A proline at the start of a short helix sits in the middle of this binding site, flanked by a glutamate, an isoleucine and a serine, with a loop nearby. The target is a globin domain-containing protein from flowering plants (Mesangiospermae), and the binder is a nanobody of 118 residues.

Target sequence: MENSEGGAQAIAFGEEQEALVVNSWNVMKQHAADTALSFFLKIFEIAPSATQLFSFLRDADVPLDKNPKLKAHAMAVFTMACESAAQLRKTGKVAVREITLKKLGATHINSGVIDEHFEVVKFALLETIKDAVPEMWCPEMKDAWGQAYDHLAAAIKEEMKLLSTRV

Starting nanobody: QVQLQESGGGLVQPGGSLRLSCAASGSSFSTLSFGWYRQVPGKERELVATISKKGFQEFADSARGRFTISRGNAKNTVYLQMNNLKPEDTAVYYCWSLDTGRSGPETWGQGTQVTVSS

In silico complex, binder last:
Amino acid sequence: MENSEGGAQAIAFGEEQEALVVNSWNVMKQHAADTALSFFLKIFEIAPSATQLFSFLRDADVPLDKNPKLKAHAMAVFTMACESAAQLRKTGKVAVREITLKKLGATHINSGVIDEHFEVVKFALLETIKDAVPEMWCPEMKDAWGQAYDHLAAAIKEEMKLLSTRV
Amino acid sequence: QVQLQESGGGLVQPGGSLRLSCAASGSSFSTLSFGWYRQVPGKERELVATISKKGFQEFADSARGRFTISRGNAKNTVYLQMNNLKPEDTAVYYCWSLDTGRSGPETWGQGTQVTVSS
Repeated sequence: MENSEGGAQAIAFGEEQEALVVNSWNVMKQHAADTALSFFLKIFEIAPSATQLFSFLRDADVPLDKNPKLKAHAMAVFTMACESAAQLRKTGKVAVREITLKKLGATHINSGVIDEHFEVVKFALLETIKDAVPEMWCPEMKDAWGQAYDHLAAAIKEEMKLLSTRV
Repeated sequence: QVQLQESGGGLVQPGGSLRLSCAASGSSFSTLSFGWYRQVPGKERELVATISKKGFQEFADSARGRFTISRGNAKNTVYLQMNNLKPEDTAVYYCWSLDTGRSGPETWGQGTQVTVSS
């Protein structure tokens, strides 16, 4: 295991964790659009109120699972999350540029996302991965993806916190 | 198209209880998720509680511990039991439904007034 320690155990996302994430992502990548849509549908199954955060869902006249705006959004979000997870070890932190994090923070505040929604998303993500690659699913993979998600969520929450303290 | 009819609102004293009912018709009840939102004049509707078609539940912080949500599948009805009511619970309560197999009509009921006042 190559562990490029930045110093703290909190960034011990090592070679084994990276391999679990990268290998499972490579499998899911083959069907990323369908997997991403399933991810969002799980979010809405757990927390139906989350649909209220997306105005394009209220104005659409197509089924949720056939909504092209939802599919595109889900693909973008899911791909970003998975790519960030796959690259986490490279820097020991979220591999998302500062300008992208500011935009994500602003979008989350403008949409009314709160900390509780991040926990629903984490659960839905882990269930999606479990369903998508059940032959690879194990406690170690759950932990690796959970850690990667926690880093991304923390980065977004930090930007939301900075934005909410402005006057 | 789903149609929602609320009932059970009214005037109640602080500490009292009310049970709101939302009867659903015009679609398969089992495919729908439901919720209750409330609105004070001049403010946006806010979440109170939801119950998914599989029974997952959400509660706003102001409702957690005091309100319960349930679905009576045999009666095609969703219930909001509100206990220990406070003056700040005064609002119009709207039933809401979502068919996760269909986007774009979420459906709203007409609302039922809940007034908590001494």

Residues are numbered sequentially along each chain, not by an antibody scheme. The structures are modeled, so read every effect on binding as a prediction rather than a measurement.

At the start, the binder's S33, T50, S52 and W96 surround that proline, target P48. The binder's CDR2 loop lies along target residues E45 to S49, while its CDR3 loop reaches T51, Q52, P63 and L64. Each design is compared with the baseline, the best one so far.

Should R102G+E106S, both in CDR3, be avoided? No, the pair boosts predicted binding and becomes the baseline. Binder R102 only grazes target P63 and L64, so glycine gives up little. Binder E106 hydrogen-bonds to target Q52, whereas serine merely brushes Q52 and R58. Meanwhile, binder P105 settles against target D61. Smaller side chains may let CDR3 fit the target's loop better, but neither replacement can take the credit alone.

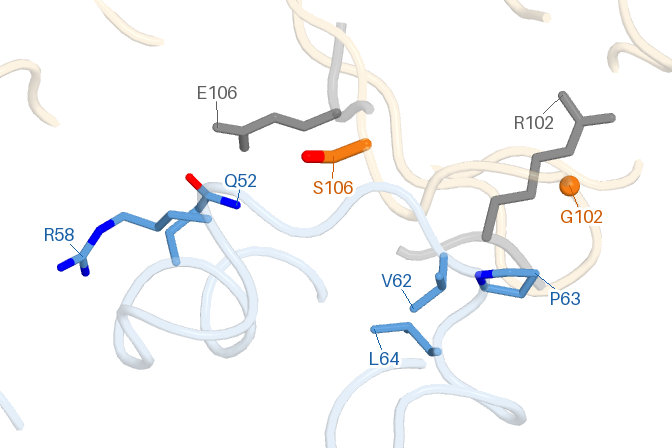
R102G+E106S near target Q52, R58, P63 and L64, with old side chains in gray, new ones in orange and target residues in blue. Throughout, dashed lines are the polar contacts of just the one model drawn; some don't hold up in repeat predictions, and the text doesn't count them.

Suppose we introduce F56H in CDR2: what happens to binding? It is predicted to stay put, and the baseline stands. Phenylalanine rests against target E45 and I46. Histidine keeps only the I46 contact, while binder S52 gains packing and a further hydrogen bond with E45. These changes may offset each other.

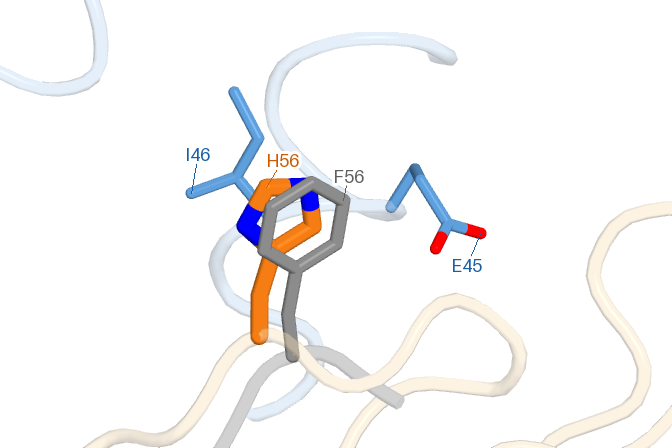
F56H beside target E45 and I46.

Imagine a binder that differs from the baseline only by E58W, in CDR2. How would its affinity compare? Its predicted affinity is far lower. The glutamate lies against target A47 and hydrogen-bonds to both the backbone and the side chain of target S49. A carboxylate suits the start of a helix, where backbone NH groups lack partners, and a bulky indole cannot accept those bonds. That explanation is an inference, since this design cannot be reliably placed on the target.

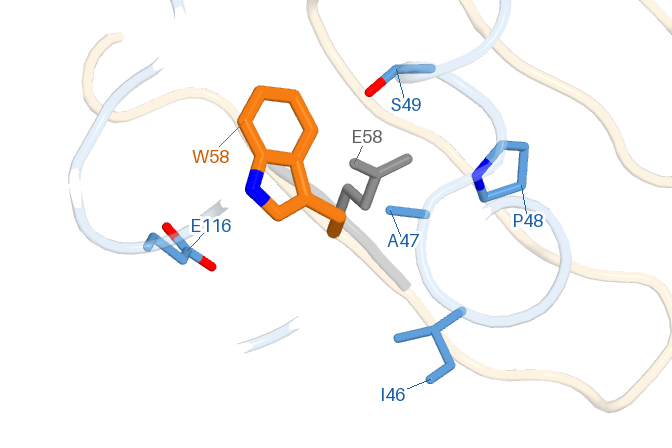
E58W laid onto the earlier design's pose, near target A47, P48 and S49.

Should E58D+S103I, spanning CDR2 and CDR3, be avoided? Yes, predicted binding drops sharply, and no trustworthy arrangement of the complex emerges. Aspartate keeps the charge of binder E58 but may be too short to reach target S49. Isoleucine adds bulk where binder S103 only skims target D61, V62 and P63. Either replacement, or both, could be responsible.

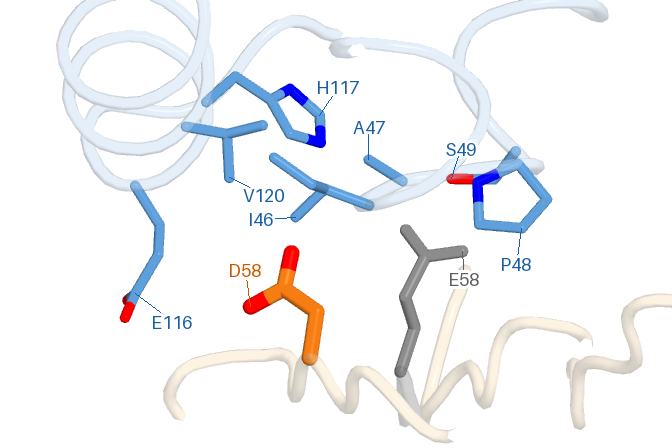
E58D with target A47, P48, S49 and E116 among its neighbors.

What happens to binding if we introduce F56W in CDR2? Predicted binding increases, and this design becomes the baseline. Where phenylalanine meets target E45 and I46, the larger indole spans I46 and F123, a hydrophobic surface suited to an aromatic ring. Binder R64 also forms a salt bridge with target E116, and binder S52 gains packing and a hydrogen bond with E45. The S52 gains also appear with the neutral F56H, so the longer reach or the salt bridge seems a likelier cause.

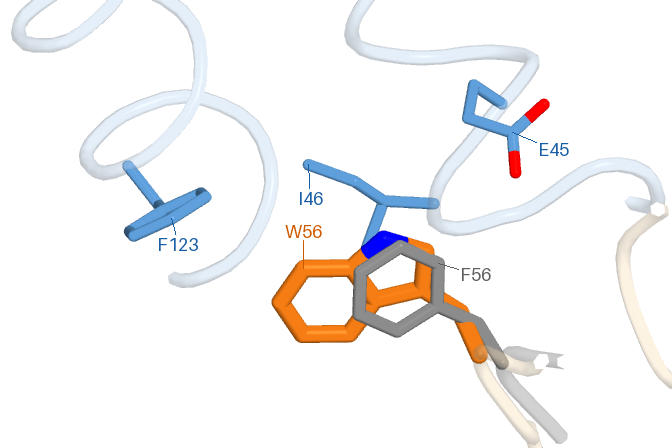
F56W beside target E45, I46 and F123.

Picture the baseline with only S52V changed, in CDR2. How would its affinity compare? It is computed to be far lower. The serine tucks against target E45 and P48, hydrogen-bonding to the backbone and side chain of E45. Valine removes the hydroxyl and adds a branch, so lost bonds and crowding are both plausible, although the modeled complex is too uncertain to show either.

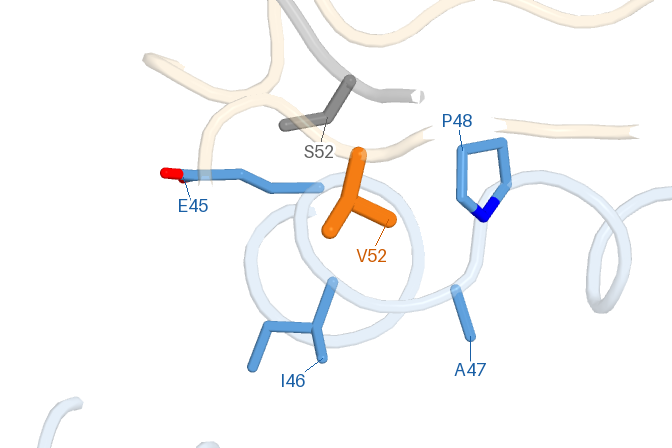
S52V beside target E45, I46, A47 and P48.

Is S106N, in CDR3, a replacement to avoid? No, it improves predicted binding and is carried into the baseline. Serine hardly reaches target Q52 and R58, but asparagine hydrogen-bonds to Q52 and to the backbone of L57 and R58. Its amide can both donate and accept, which may suit this spot better than the short serine or the original glutamate. Binder T100 and S103 also gain backbone-to-backbone hydrogen bonds with target L64 and V62, respectively, while binder P105 leaves target D61.

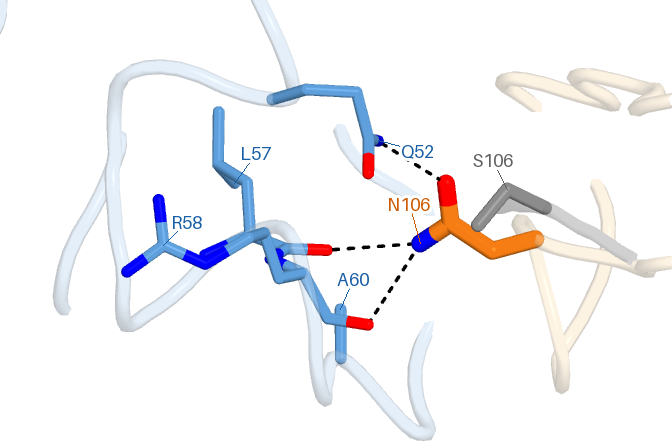
S106N among target Q52, L57, R58 and A60.

Suppose we introduce K53R+S103K, in CDR2 and CDR3: what happens to binding? It is predicted to decrease. Binder K53 only grazes target E45, and arginine packs against it and forms a salt bridge, but binder S52 loses its bond to the E45 backbone. At position 103, lysine gives up the backbone bond to target V62 and just brushes P63, while binder T100 loses its bond and packing with target L64. The losses appear to outweigh the salt bridge, though the two replacements cannot be separated here.

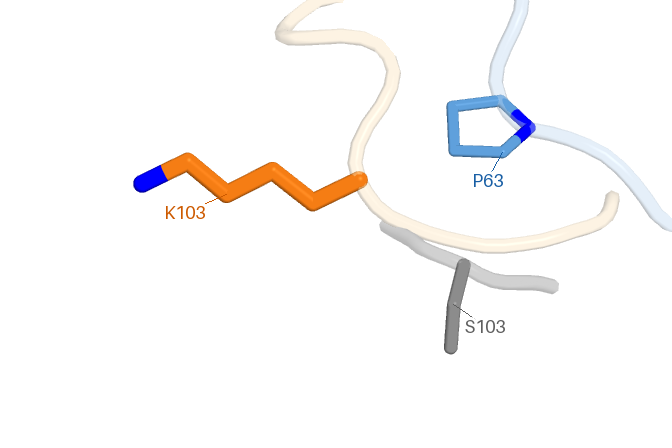
S103K near target P63, with the old binder laid onto the new pose.

Imagine S103G as the only difference from the baseline. How would affinity compare? Modeled affinity is lower. The backbone bond to target V62 again gives way to a glancing contact with P63. Binder T100 lets go of target L64 and moves onto F44, binder P105 shifts from target A60 to D61, and binder K53 settles against target E45. A side chain can influence bonds that its backbone makes, and serine probably favors a CDR3 shape that flexible glycine holds less well.

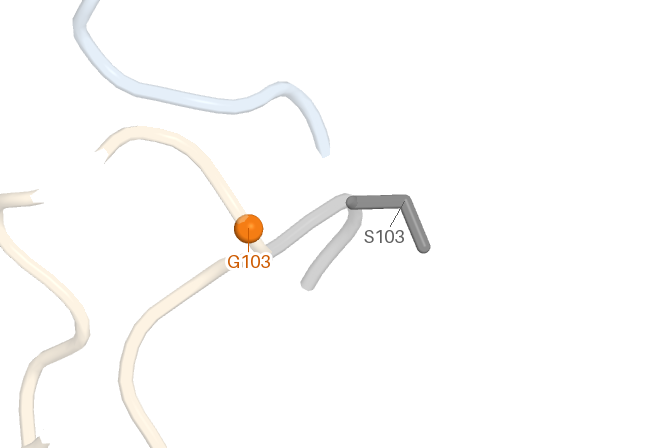
S103G with the old binder laid onto the new pose and no target residue close enough to draw.

Should the combination K53R+S103G be avoided? Yes, expected binding drops. Arginine again forms a salt bridge with target E45, binder T100 hydrogen-bonds to that same glutamate, and binder D61 no longer sits near the like charge of target E116. Yet G103 only skims target P63 and L64, and CDR3 loses its backbone bonds to V62 and L64. Since S103G alone also lowers predicted binding, the added arginine is evidently not enough to rescue it.

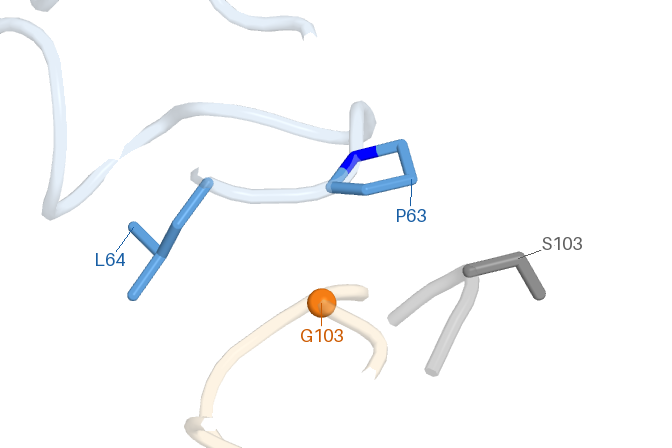
S103G near target P63 and L64, with the old binder laid onto the new pose.

If we introduce G102S in CDR3, what happens to binding? The prediction is about the same, so the baseline keeps glycine. Both residues make only glancing contact with target V62 and P63, which suggests room for a small side chain but little for it to do. Binder K53 gains packing against target E45, to no clear benefit.

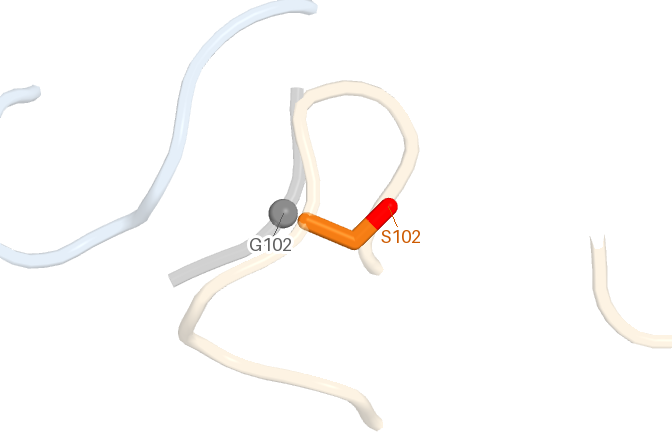
G102S, with no target residue near enough to be drawn.

Consider a version that differs only by S52T, in CDR2. How would its affinity compare? Predicted affinity is far below the baseline's, and the binder finds no dependable placement. Threonine retains a hydroxyl that could in principle bond to target E45 as serine's does, but it shares valine's branched shape. Together, the two designs suggest that the space beside target E45 and P48 is too tight for a branch.

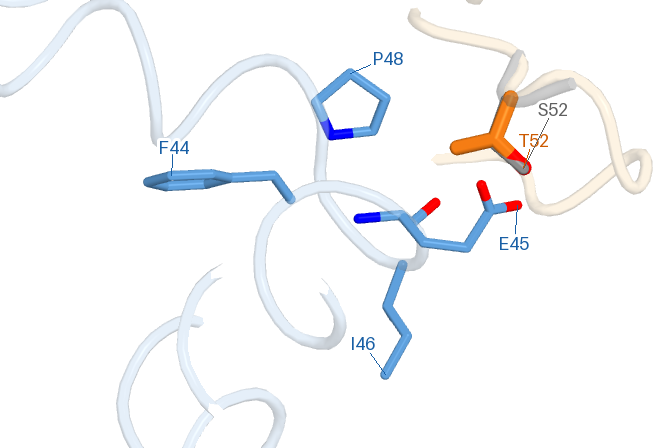
S52T laid onto the earlier design's pose, near target F44, E45, I46 and P48.

Should W56F, which restores the original CDR2 residue, be avoided? Not necessarily; it is predicted to be neutral, and tryptophan stays in the baseline. Tryptophan now covers target E45, I46 and F123, while phenylalanine meets only I46. The close approach of binder D61 to target E116 also disappears. The contacts do not settle why tryptophan's earlier advantage is missing here, but reaching F123 appears dispensable in this background.

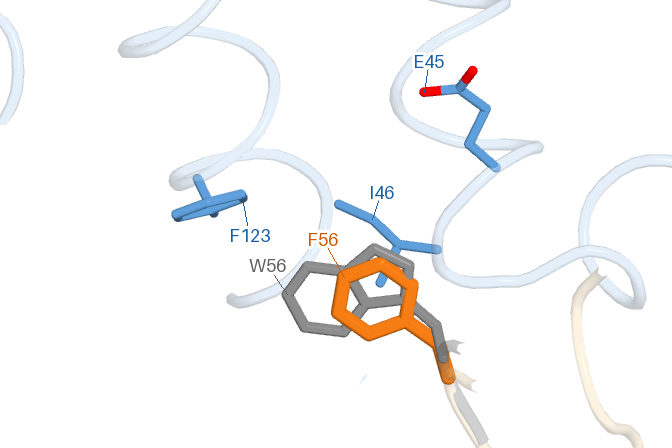
W56F beside target E45, I46 and F123.

What happens to binding with W56Y instead? Computed binding holds roughly steady, and the baseline is unchanged. Tyrosine rests on target E45 and I46 without reaching F123, and binder K53 gains packing against E45. Every ring tried at position 56 keeps the contact with I46, which may be this position's main job.

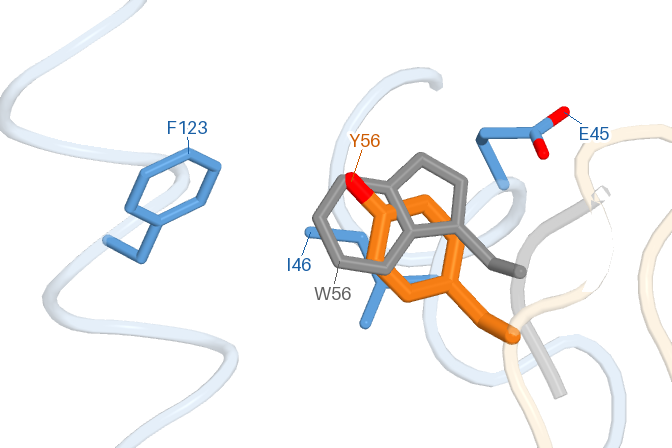
W56Y beside target E45, I46 and F123.

Imagine the baseline carrying W56F+G102N, in CDR2 and CDR3. How would its affinity compare? It is predicted to be lower. Phenylalanine again keeps only target I46, and asparagine grazes P63 where glycine skims both V62 and P63. Binder T100 and S103 lose their backbone bonds to the target's loop, and binder P105 comes away from target L64. Because W56F alone is neutral, suspicion falls on G102N, by itself or in this combination, perhaps through a change in the shape of CDR3.

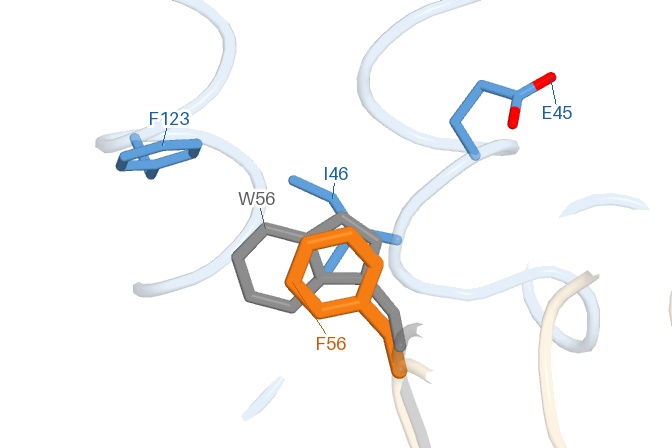
The W56F replacement of this pair, near target E45, I46 and F123.

The best design overall is the baseline established by S106N. It differs from the start by F56W+R102G+E106N, is predicted to bind far better, and has a confidently modeled interface.

Final sequence: QVQLQESGGGLVQPGGSLRLSCAASGSSFSTLSFGWYRQVPGKERELVATISKKGWQEFADSARGRFTISRGNAKNTVYLQMNNLKPEDTAVYYCWSLDTGGSGPNTWGQGTQVTVSS

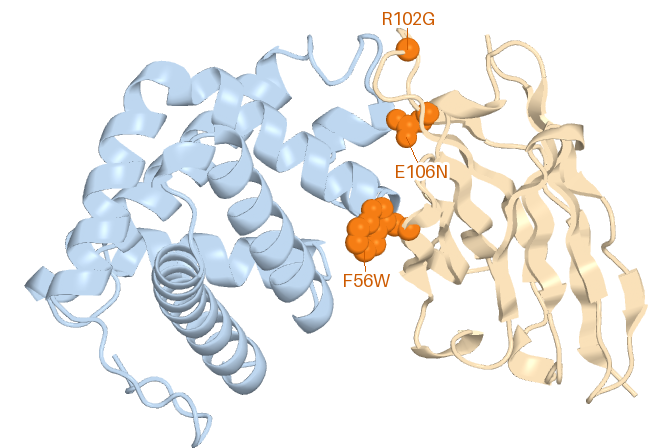
The whole final complex, with the target in pale blue, the binder in pale orange and the side chains that differ from the start as orange spheres.

Against this target, the predictions favor a binder that surrounds P48 and makes well-fitted hydrogen bonds on either side. Binder S33, T50, W96 and L98 supply packing around the proline, although no design varies them. In CDR2, the preference is for a small, unbranched serine at 52 against target E45, a glutamate at 58 to reach target S49, and an aromatic ring at 56 over target I46, where tryptophan, phenylalanine and tyrosine fare similarly in the final background.

In CDR3, the predictions favor asparagine at 106 to engage target Q52 and the backbone of L57 and R58, glycine or serine at 102, and serine at 103, so that the binder's backbone at 100 and 103 pairs with target L64 and V62. They argue against branching at 52, a bulky ring at 58, and replacements that undo this backbone pairing, even when a new salt bridge comes with them.